The target, an S24 family peptidase from Deinococcus, poses a mixed chemical problem. Its site offers a strand whose backbone can take hydrogen-bond partners, a spread of aliphatic and aromatic side chains, and several arginines. A binder has to cover the greasy surface without leaving polar groups buried and unpaired.

Target sequence: MPIPLGFRRHGMFVVQADGDSMTLPDGSGITHGSLVLVHGRDVLTERGHCYAFRLDDGTLVLKRLNLYQGRPALHSDNPAYGPLLLDAGIRNLGRVYAYNVAGRGWVSSGYRGL

The starting design is a 64-residue minibinder: QIVFEIDDDGNFFIVYESSEKFYEFIEENLREAAEFFKRIGNYRISEILLRALREVREERRRRQ

Here is the predicted structure of the unmutated complex.
């Protein structure tokens, strides 16, 4: 999905998750349709935290930053998805602070190791 | 897709606008998020969200 006209990375924004790449096998985590609060100014890349990224094709994805074979990579919490190496064409749009699953209330997004 | 964005001053930007129903949805979610961040002790984020909530409420009054 392309980034809308007028988007600016100055503050927080809310995205709606499309798909299950950040859904844990037990069904917890960021599920399809979840609202996700992203802080656009918090782009310090810390391992184990979830961020919104814009891929080369303009697609916005939610991924967890960590290493893969010693290199920075975008990981999915869903093990069905493989890591994507972080490269110069991928832009960090900000850290996921919290998410709200189907109106069940907001939950903090925190650290998660490999 | 991006639903809405809020800058550091609490200015509110709708990325996808359709109706008064959409403004109601945004207002409800801003209120709930501000309460959540206050509850967990992140008063800075809560205050930013509350400023955005005020802006949404003012815009709704201007429209009807």
């Amino acid at each position: 999905m392309p980034i809308p006209l007028g988007f600016r990375r100055h503050g927080m924004f809310v995205v709606q998750a499309d798909g299950d790449s950040m859904t844990l096998p037990d069904g917890s985590g960021i599920t399809h349709g979840s609202l996700v609060l992203v802080h656009g100014r918090d782009v310090l890349t810390e391992r184990g935290h979830c961020y919104a990224f814009r891929l080369d094709d303009g697609t916005l994805v939610l991924k967890r930053l960590n290493l893969y074979q010693g290199r920075p990579a975008l990981h999915s919490d869903n093990p069905a998805y493989g890591p994507l190496l972080l490269d110069a064409g991928i832009r960090n749009l900000g850290r996921v602070y919290a998410y709200n699953v189907a109106g069940r209330g907001w939950v903090s997004s925190g650290y998660r190791g490999l | 897709q991006i639903v809405f964005e809020i800058d550091d001053d609490g200015n509110f930007f709708i990325v996808y606008e359709s109706s008064e129903k959409f403004y109601e949805f945004i207002e409800e979610n801003l209120r709930e998020a501000a309460e959540f961040f206050k509850r967990i002790g992140n008063y800075r984020i809560s205050e930013i969200l509350l400023r955005a909530l005020r802006e949404v409420r003012e815009e709704r009054r201007r429209r009807q």

All structures and binding effects described here are inferred by computation, not observed in experiments.

The binder's first strand pairs with the target backbone at Met12, Val14 and Gln16. Its first helix lies over the target's Leu35, Leu37 and Trp106, and its second covers the target's Met12. Each mutant is made from the best design so far, called the parent.

With arginine in place of Phe4, the mutant scores below the parent. The binder's Phe4 shares a backbone hydrogen bond with the target's Val14 and also rests against it. The mutant has no reliable modelled position, but a charged side chain is plausibly a poor neighbour for valine.

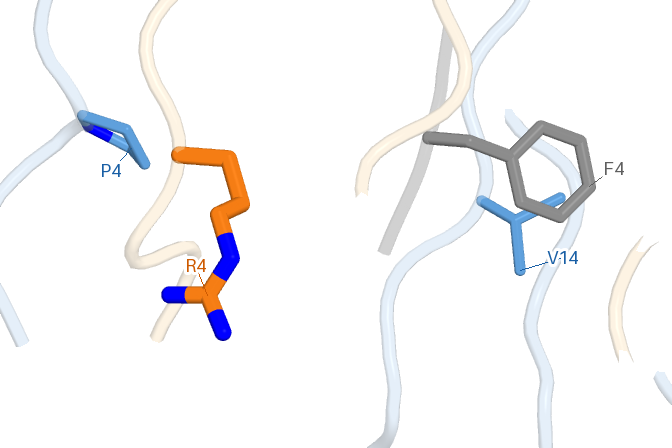
Arginine (orange) in place of Phe4 (gray), overlaid on the parent's pose, with the target's Pro4 and Val14 in blue. Dashes in these pictures mark polar contacts in a single prediction; a bond that most other predictions lack is treated as absent in the text.

Arginine in place of Glu24, together with glutamate in place of Asn29, scores above the parent, and both swaps are carried forward. On the binder's first helix, Asn29 lay against the target's Leu35. Glu29 keeps that contact and adds hydrogen bonds to the target's Asn100 and Trp106, whose NH groups suit a carboxylate with longer reach. Position 24 has no lasting target contact in either form, so Glu29 is the likelier cause, though neither swap is tested alone. Elsewhere, the binder's Glu5 gains hydrogen bonds to the target backbone at Arg9 and His10.

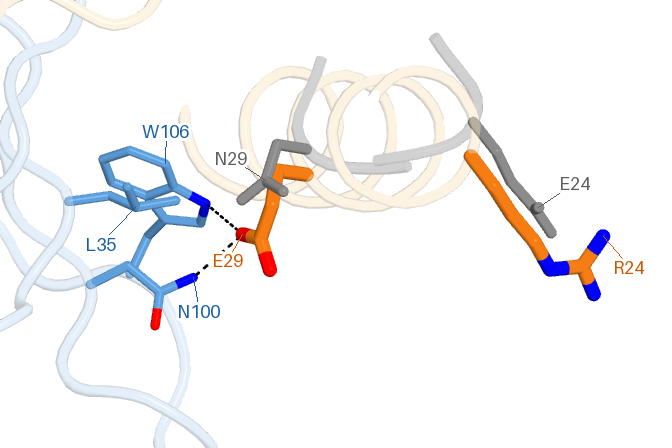
Glutamate in place of Asn29 and arginine in place of Glu24, with the target's Leu35, Asn100 and Trp106.

A mutant combining glycine in place of Gln1, isoleucine in place of Val3, and leucine in place of both Phe4 and Ala33 scores about level with the parent, which is retained. The strand's backbone hydrogen bonds survive, as they need no particular side-chain atoms. Gly1 loses contact with the target's Met1, and Ile3 with its Val15 and Gln16, while Leu33 newly reaches its Leu37. The losses and gains may cancel.

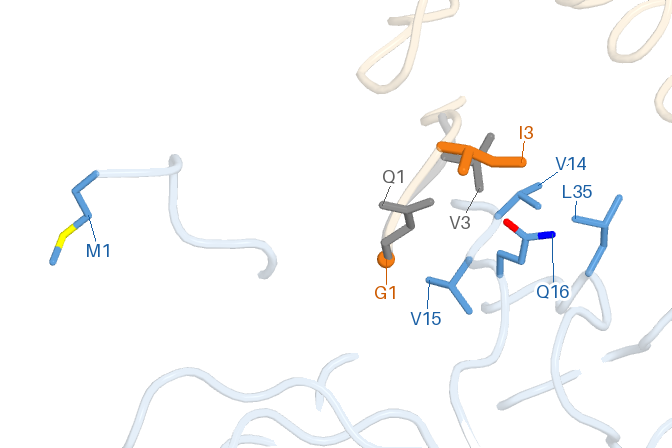
Isoleucine in place of Val3 and glycine in place of Gln1, with the target's Met1, Val14, Val15 and Gln16.

Phenylalanine in place of Val3 scores far below the parent. The binder's valine sits in the paired strand, against the target's Val14, Val15 and Gln16. The mutant cannot be placed with confidence; an aromatic ring may be too bulky for a spot that accommodates a small, branched side chain.

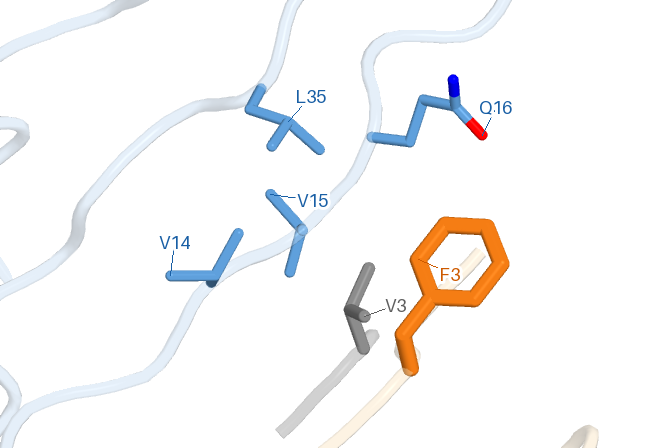
Phenylalanine in place of Val3, with the target's Val14, Val15, Gln16 and Leu35.

On its own, leucine in place of Phe4 scores below the parent. Leucine could in principle keep both the backbone bond and the hydrophobic contact with the target's Val14, as it did in the earlier combination. Here its binding mode is uncertain, and the contacts do not explain the drop.

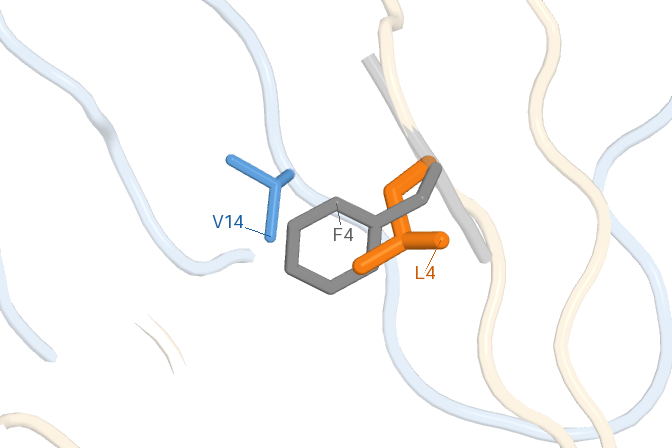
Leucine in place of Phe4, beside the target's Val14.

Pairing histidine in place of Asp7 with threonine in place of Phe36 gives a mutant that scores far below the parent, with no dependable model of the complex. The binder's Asp7, in a loop, only grazes the target's His10 and Gly11, whereas Phe36 extends from the first helix across the target's Trp106, Val107 and Ser108. Threonine is too small to cover that patch and is a poor helix former, so it is the stronger suspect, although the histidine may contribute.

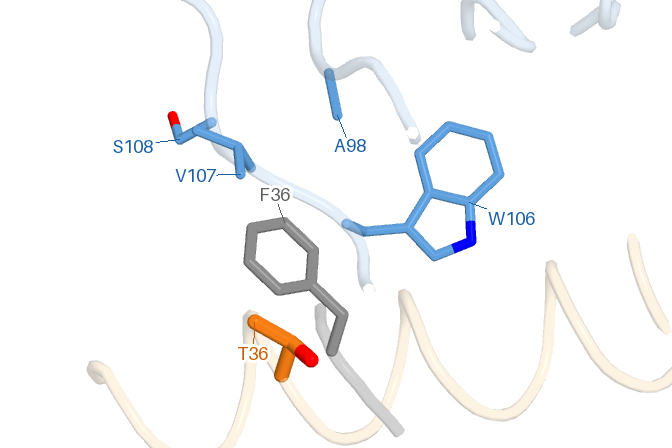
Threonine in place of Phe36, with the target's Ala98, Trp106, Val107 and Ser108.

The mutant with lysine in place of Glu5 scores far below the parent. The binder's glutamate lies against the target's Phe7, Arg8 and Phe13 and hydrogen-bonds to the backbone from Arg8 to His10. No clear arrangement emerges for lysine, which cannot accept hydrogen bonds and would probably bring positive charge close to the target's arginines.

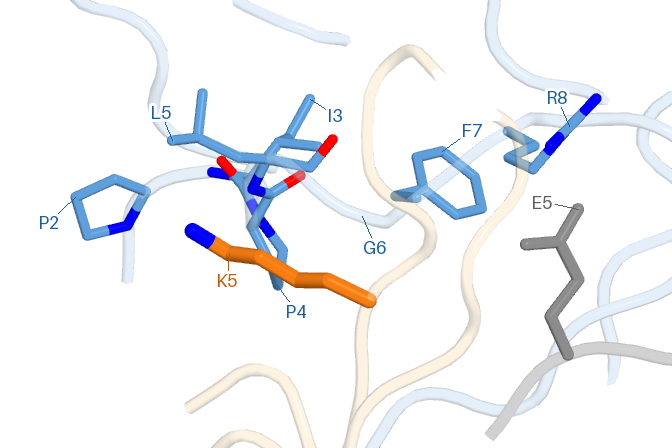
Lysine in place of Glu5, overlaid on the parent's pose, with the target's Pro2 through Arg8.

Proline in place of Asp8 scores below the parent. This binder loop residue forms a salt bridge with the target's Arg41. Proline removes the charge and restricts the backbone, and either could account for the loss, since the mutant's placement is unresolved.

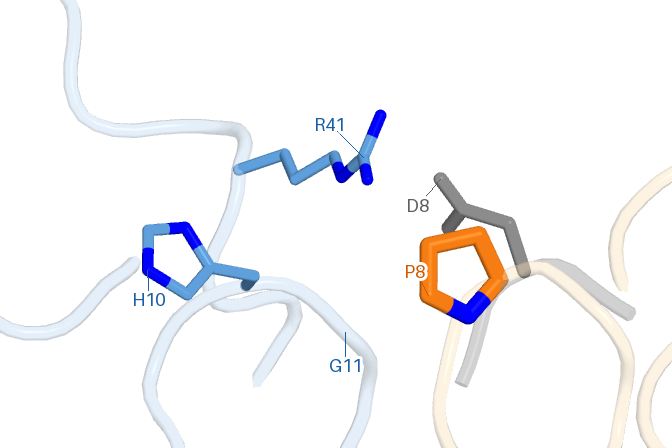
Proline in place of Asp8, with the target's His10, Gly11 and Arg41.

Valine in place of Gln1, glutamate in place of Asp8, and isoleucine in place of both Phe4 and Ala33 together score below the parent. The original residues touch the target's Met1, Arg41, Val14 and Trp106 respectively, and the new contacts cannot be read reliably. Glutamate keeps the charge but changes its reach, and isoleucine is less comfortable in a helix than alanine, but no single swap can be blamed.

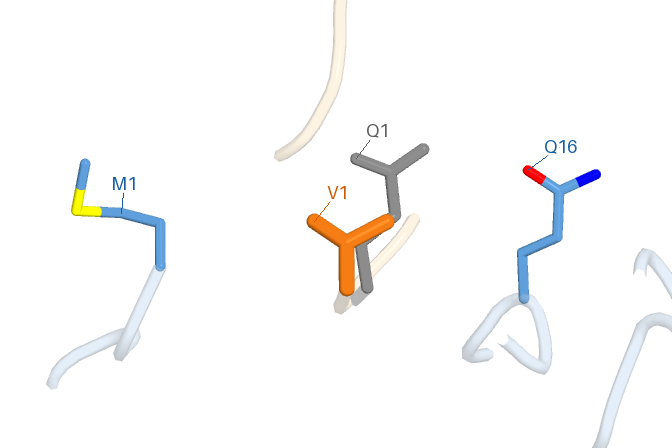
Valine in place of Gln1, with the target's Met1 and Gln16.

With methionine in place of Gln1 and threonine in place of Asp8, the mutant scores below the parent and has no well-defined position on the target. Methionine could still make the backbone bond to the target's Gln16, but threonine cannot form a salt bridge with its Arg41. Each mutant lacking Asp8 has fallen short, which suggests that both the charge and the length of aspartate matter.

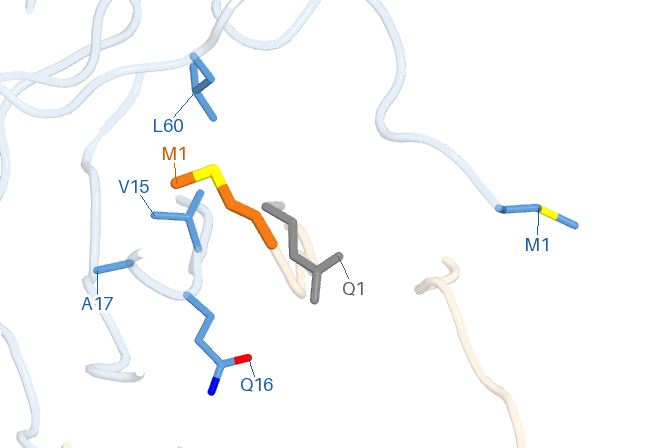
Methionine in place of Gln1, with the target's Met1, Val15, Gln16, Ala17 and Leu60.

Another mutant carries valine in place of Phe13, leucine in place of Ala33, and lysine in place of both Ile14 and Ile40. It scores far above the parent and replaces it. Where Ala33 reached only the target's Trp106, Leu33 also meets its Leu37, plausibly filling a hydrophobic gap. The binder's position 13 still has no steady contact, while Lys14 and Lys40 just brush the target's Pro4 and Ser108. The binder's Ile6 and Phe36 also gain contacts, with the target's Met12 and Ala98. Leu33 is the most visible change, but it also appeared in the mutant that merely tied, so credit belongs to the set.

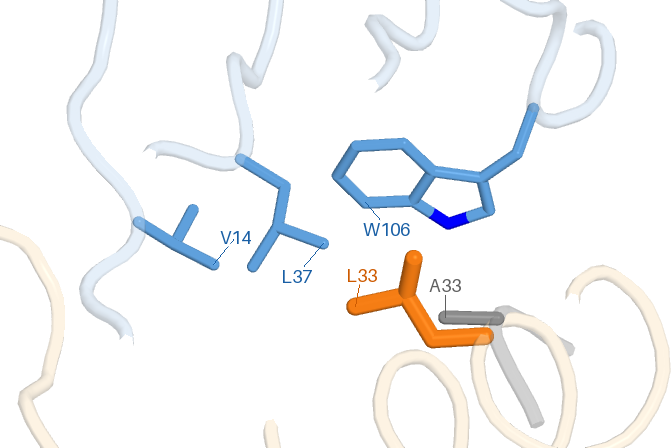
Leucine in place of Ala33, with the target's Val14, Leu37 and Trp106.

Proline in place of Leu33 scores far below the new parent, and no trustworthy complex is predicted. The swap removes the side chain spanning the target's Leu37 and Trp106. Lacking a backbone NH, proline probably also distorts the binder helix that presents Glu29 and Phe36.

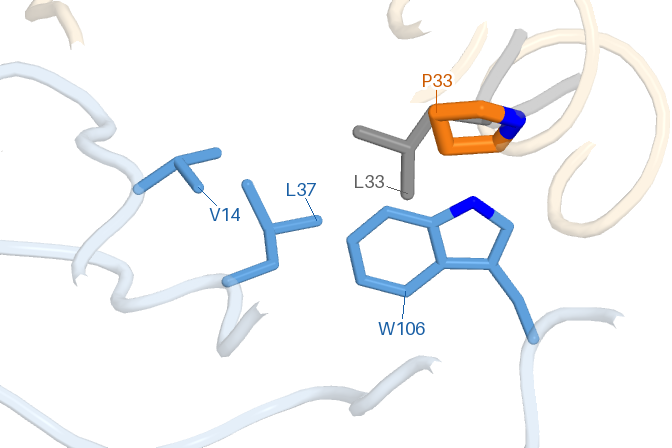
Proline in place of Leu33, with the target's Val14, Leu37 and Trp106.

Taken together, histidine in place of Gln1, isoleucine in place of Leu33, tryptophan in place of Phe36 and tyrosine in place of Arg44 score far below the parent. The binder's Leu33 and Phe36 both lean on the target's Trp106, while Gln1 bonds through its backbone and Arg44 makes no consistent contact. Altered branching and a larger ring may spoil the fit around Trp106, but the mutant's geometry is uncertain and the swaps cannot be separated.

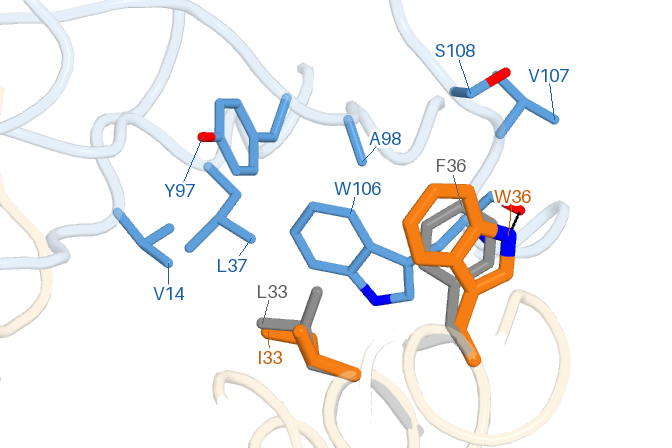
Tryptophan in place of Phe36 and isoleucine in place of Leu33, with the target's Leu37, Tyr97, Ala98 and Trp106.

Histidine in place of Val3, with lysine in place of Leu33, scores far below the parent. Both swaps put polar groups where the binder had met hydrophobic residues: the target's Val14 and Val15 in one case, its Leu37 and Trp106 in the other. The cost of burying them may be why the model finds no convincing fit, though either swap could dominate.

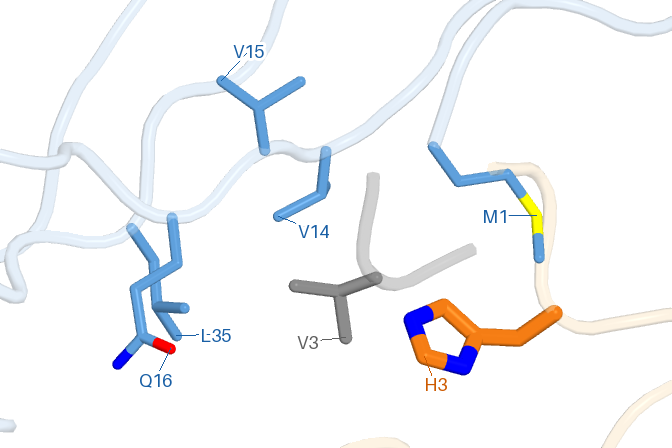
Histidine in place of Val3, overlaid on the parent's pose, with the target's Val14, Val15, Gln16 and Leu35.

Made on the current parent, leucine in place of Phe4 scores above it and is kept. Leu4 holds the same backbone bond and contact with the target's Val14 as phenylalanine did. The binder's Glu29 gains a backbone hydrogen bond with the target's Trp106, while the first strand loses contacts with the target's Val15 and Phe13. The same swap lost ground earlier, so its value seems to depend on the surrounding sequence, perhaps through a small shift in how the binder sits.

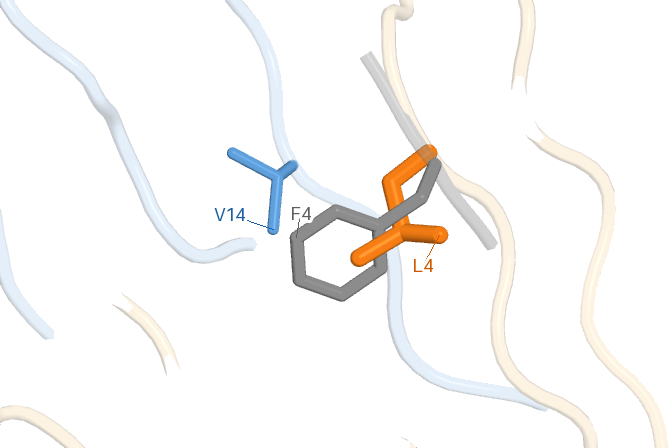
Leucine in place of Phe4, with the target's Val14.

With valine in place of Glu5, the mutant scores far below the parent and cannot be reliably positioned. By now the binder's glutamate only skims the target's Arg8, Met12 and Phe13, so direct contacts do not explain so large a fall. Valine and lysine both remove a negative charge near the target's arginines, which hints at an electrostatic role.

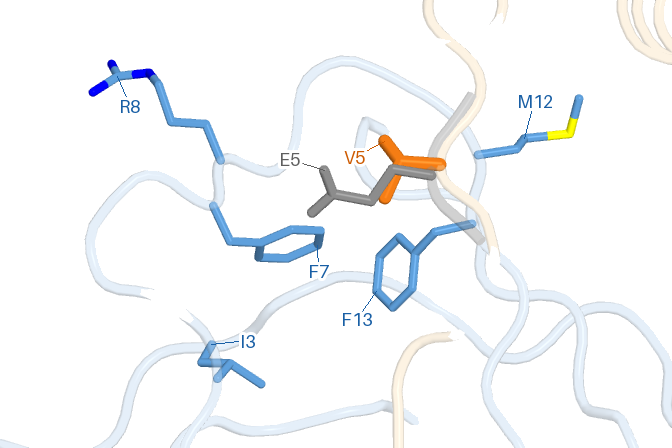
Valine in place of Glu5, with the target's Phe7, Arg8, Met12 and Phe13.

Lysine in place of Glu32 scores above the parent and is adopted. On the binder's first helix, Glu32 had only glancing contact with the target's Asn100 and Trp106, and Lys32 is similarly marginal against Trp106. These contacts do not account for the gain. One possibility is relief of repulsion with the binder's own Glu29, a helical turn away.

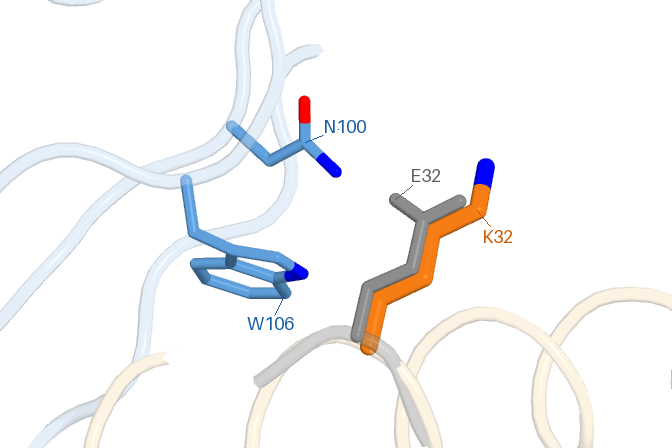
Lysine in place of Glu32, with the target's Asn100 and Trp106.

That mutant is the best design overall. It scores far above the start, has a confidently predicted interface, and carries the new residues Leu4, Val13, Lys14, Arg24, Glu29, Lys32, Leu33 and Lys40.

Final sequence: QIVLEIDDDGNFVKVYESSEKFYRFIEEELRKLAEFFKRKGNYRISEILLRALREVREERRRRQ

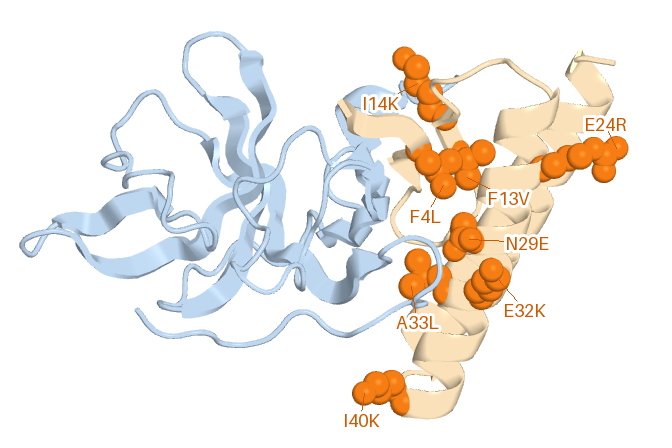
The final complex, with the target in pale blue, the binder in pale orange and side chains that differ from the start as orange spheres.

Against this target, the predictions favor a binder strand paired with the target backbone from Met12 to Gln16. That strand takes a compact aliphatic residue at position 3 and a hydrophobic one at 4, where the choice of leucine or phenylalanine depends on context. The favored first helix surrounds the target's Trp106 with a hydrogen-bonding glutamate at 29, leucine at 33 and phenylalanine at 36, though support for these comes mostly from combined swaps. Lysine is preferred to glutamate at 32. The binder's Phe25, Phe37, Ile45, Ile48 and Leu49, never varied, cover the target's Leu35, Leu37, Tyr97 and Met12.

The predictions also favor keeping the binder's Glu5 and Asp8, near the target's Arg8 and Arg41. They argue against removing either acid, putting a ring at position 3, placing a positive charge at 4 or 33, introducing proline at 8 or 33 and, less certainly, making the side chain at 36 smaller or larger.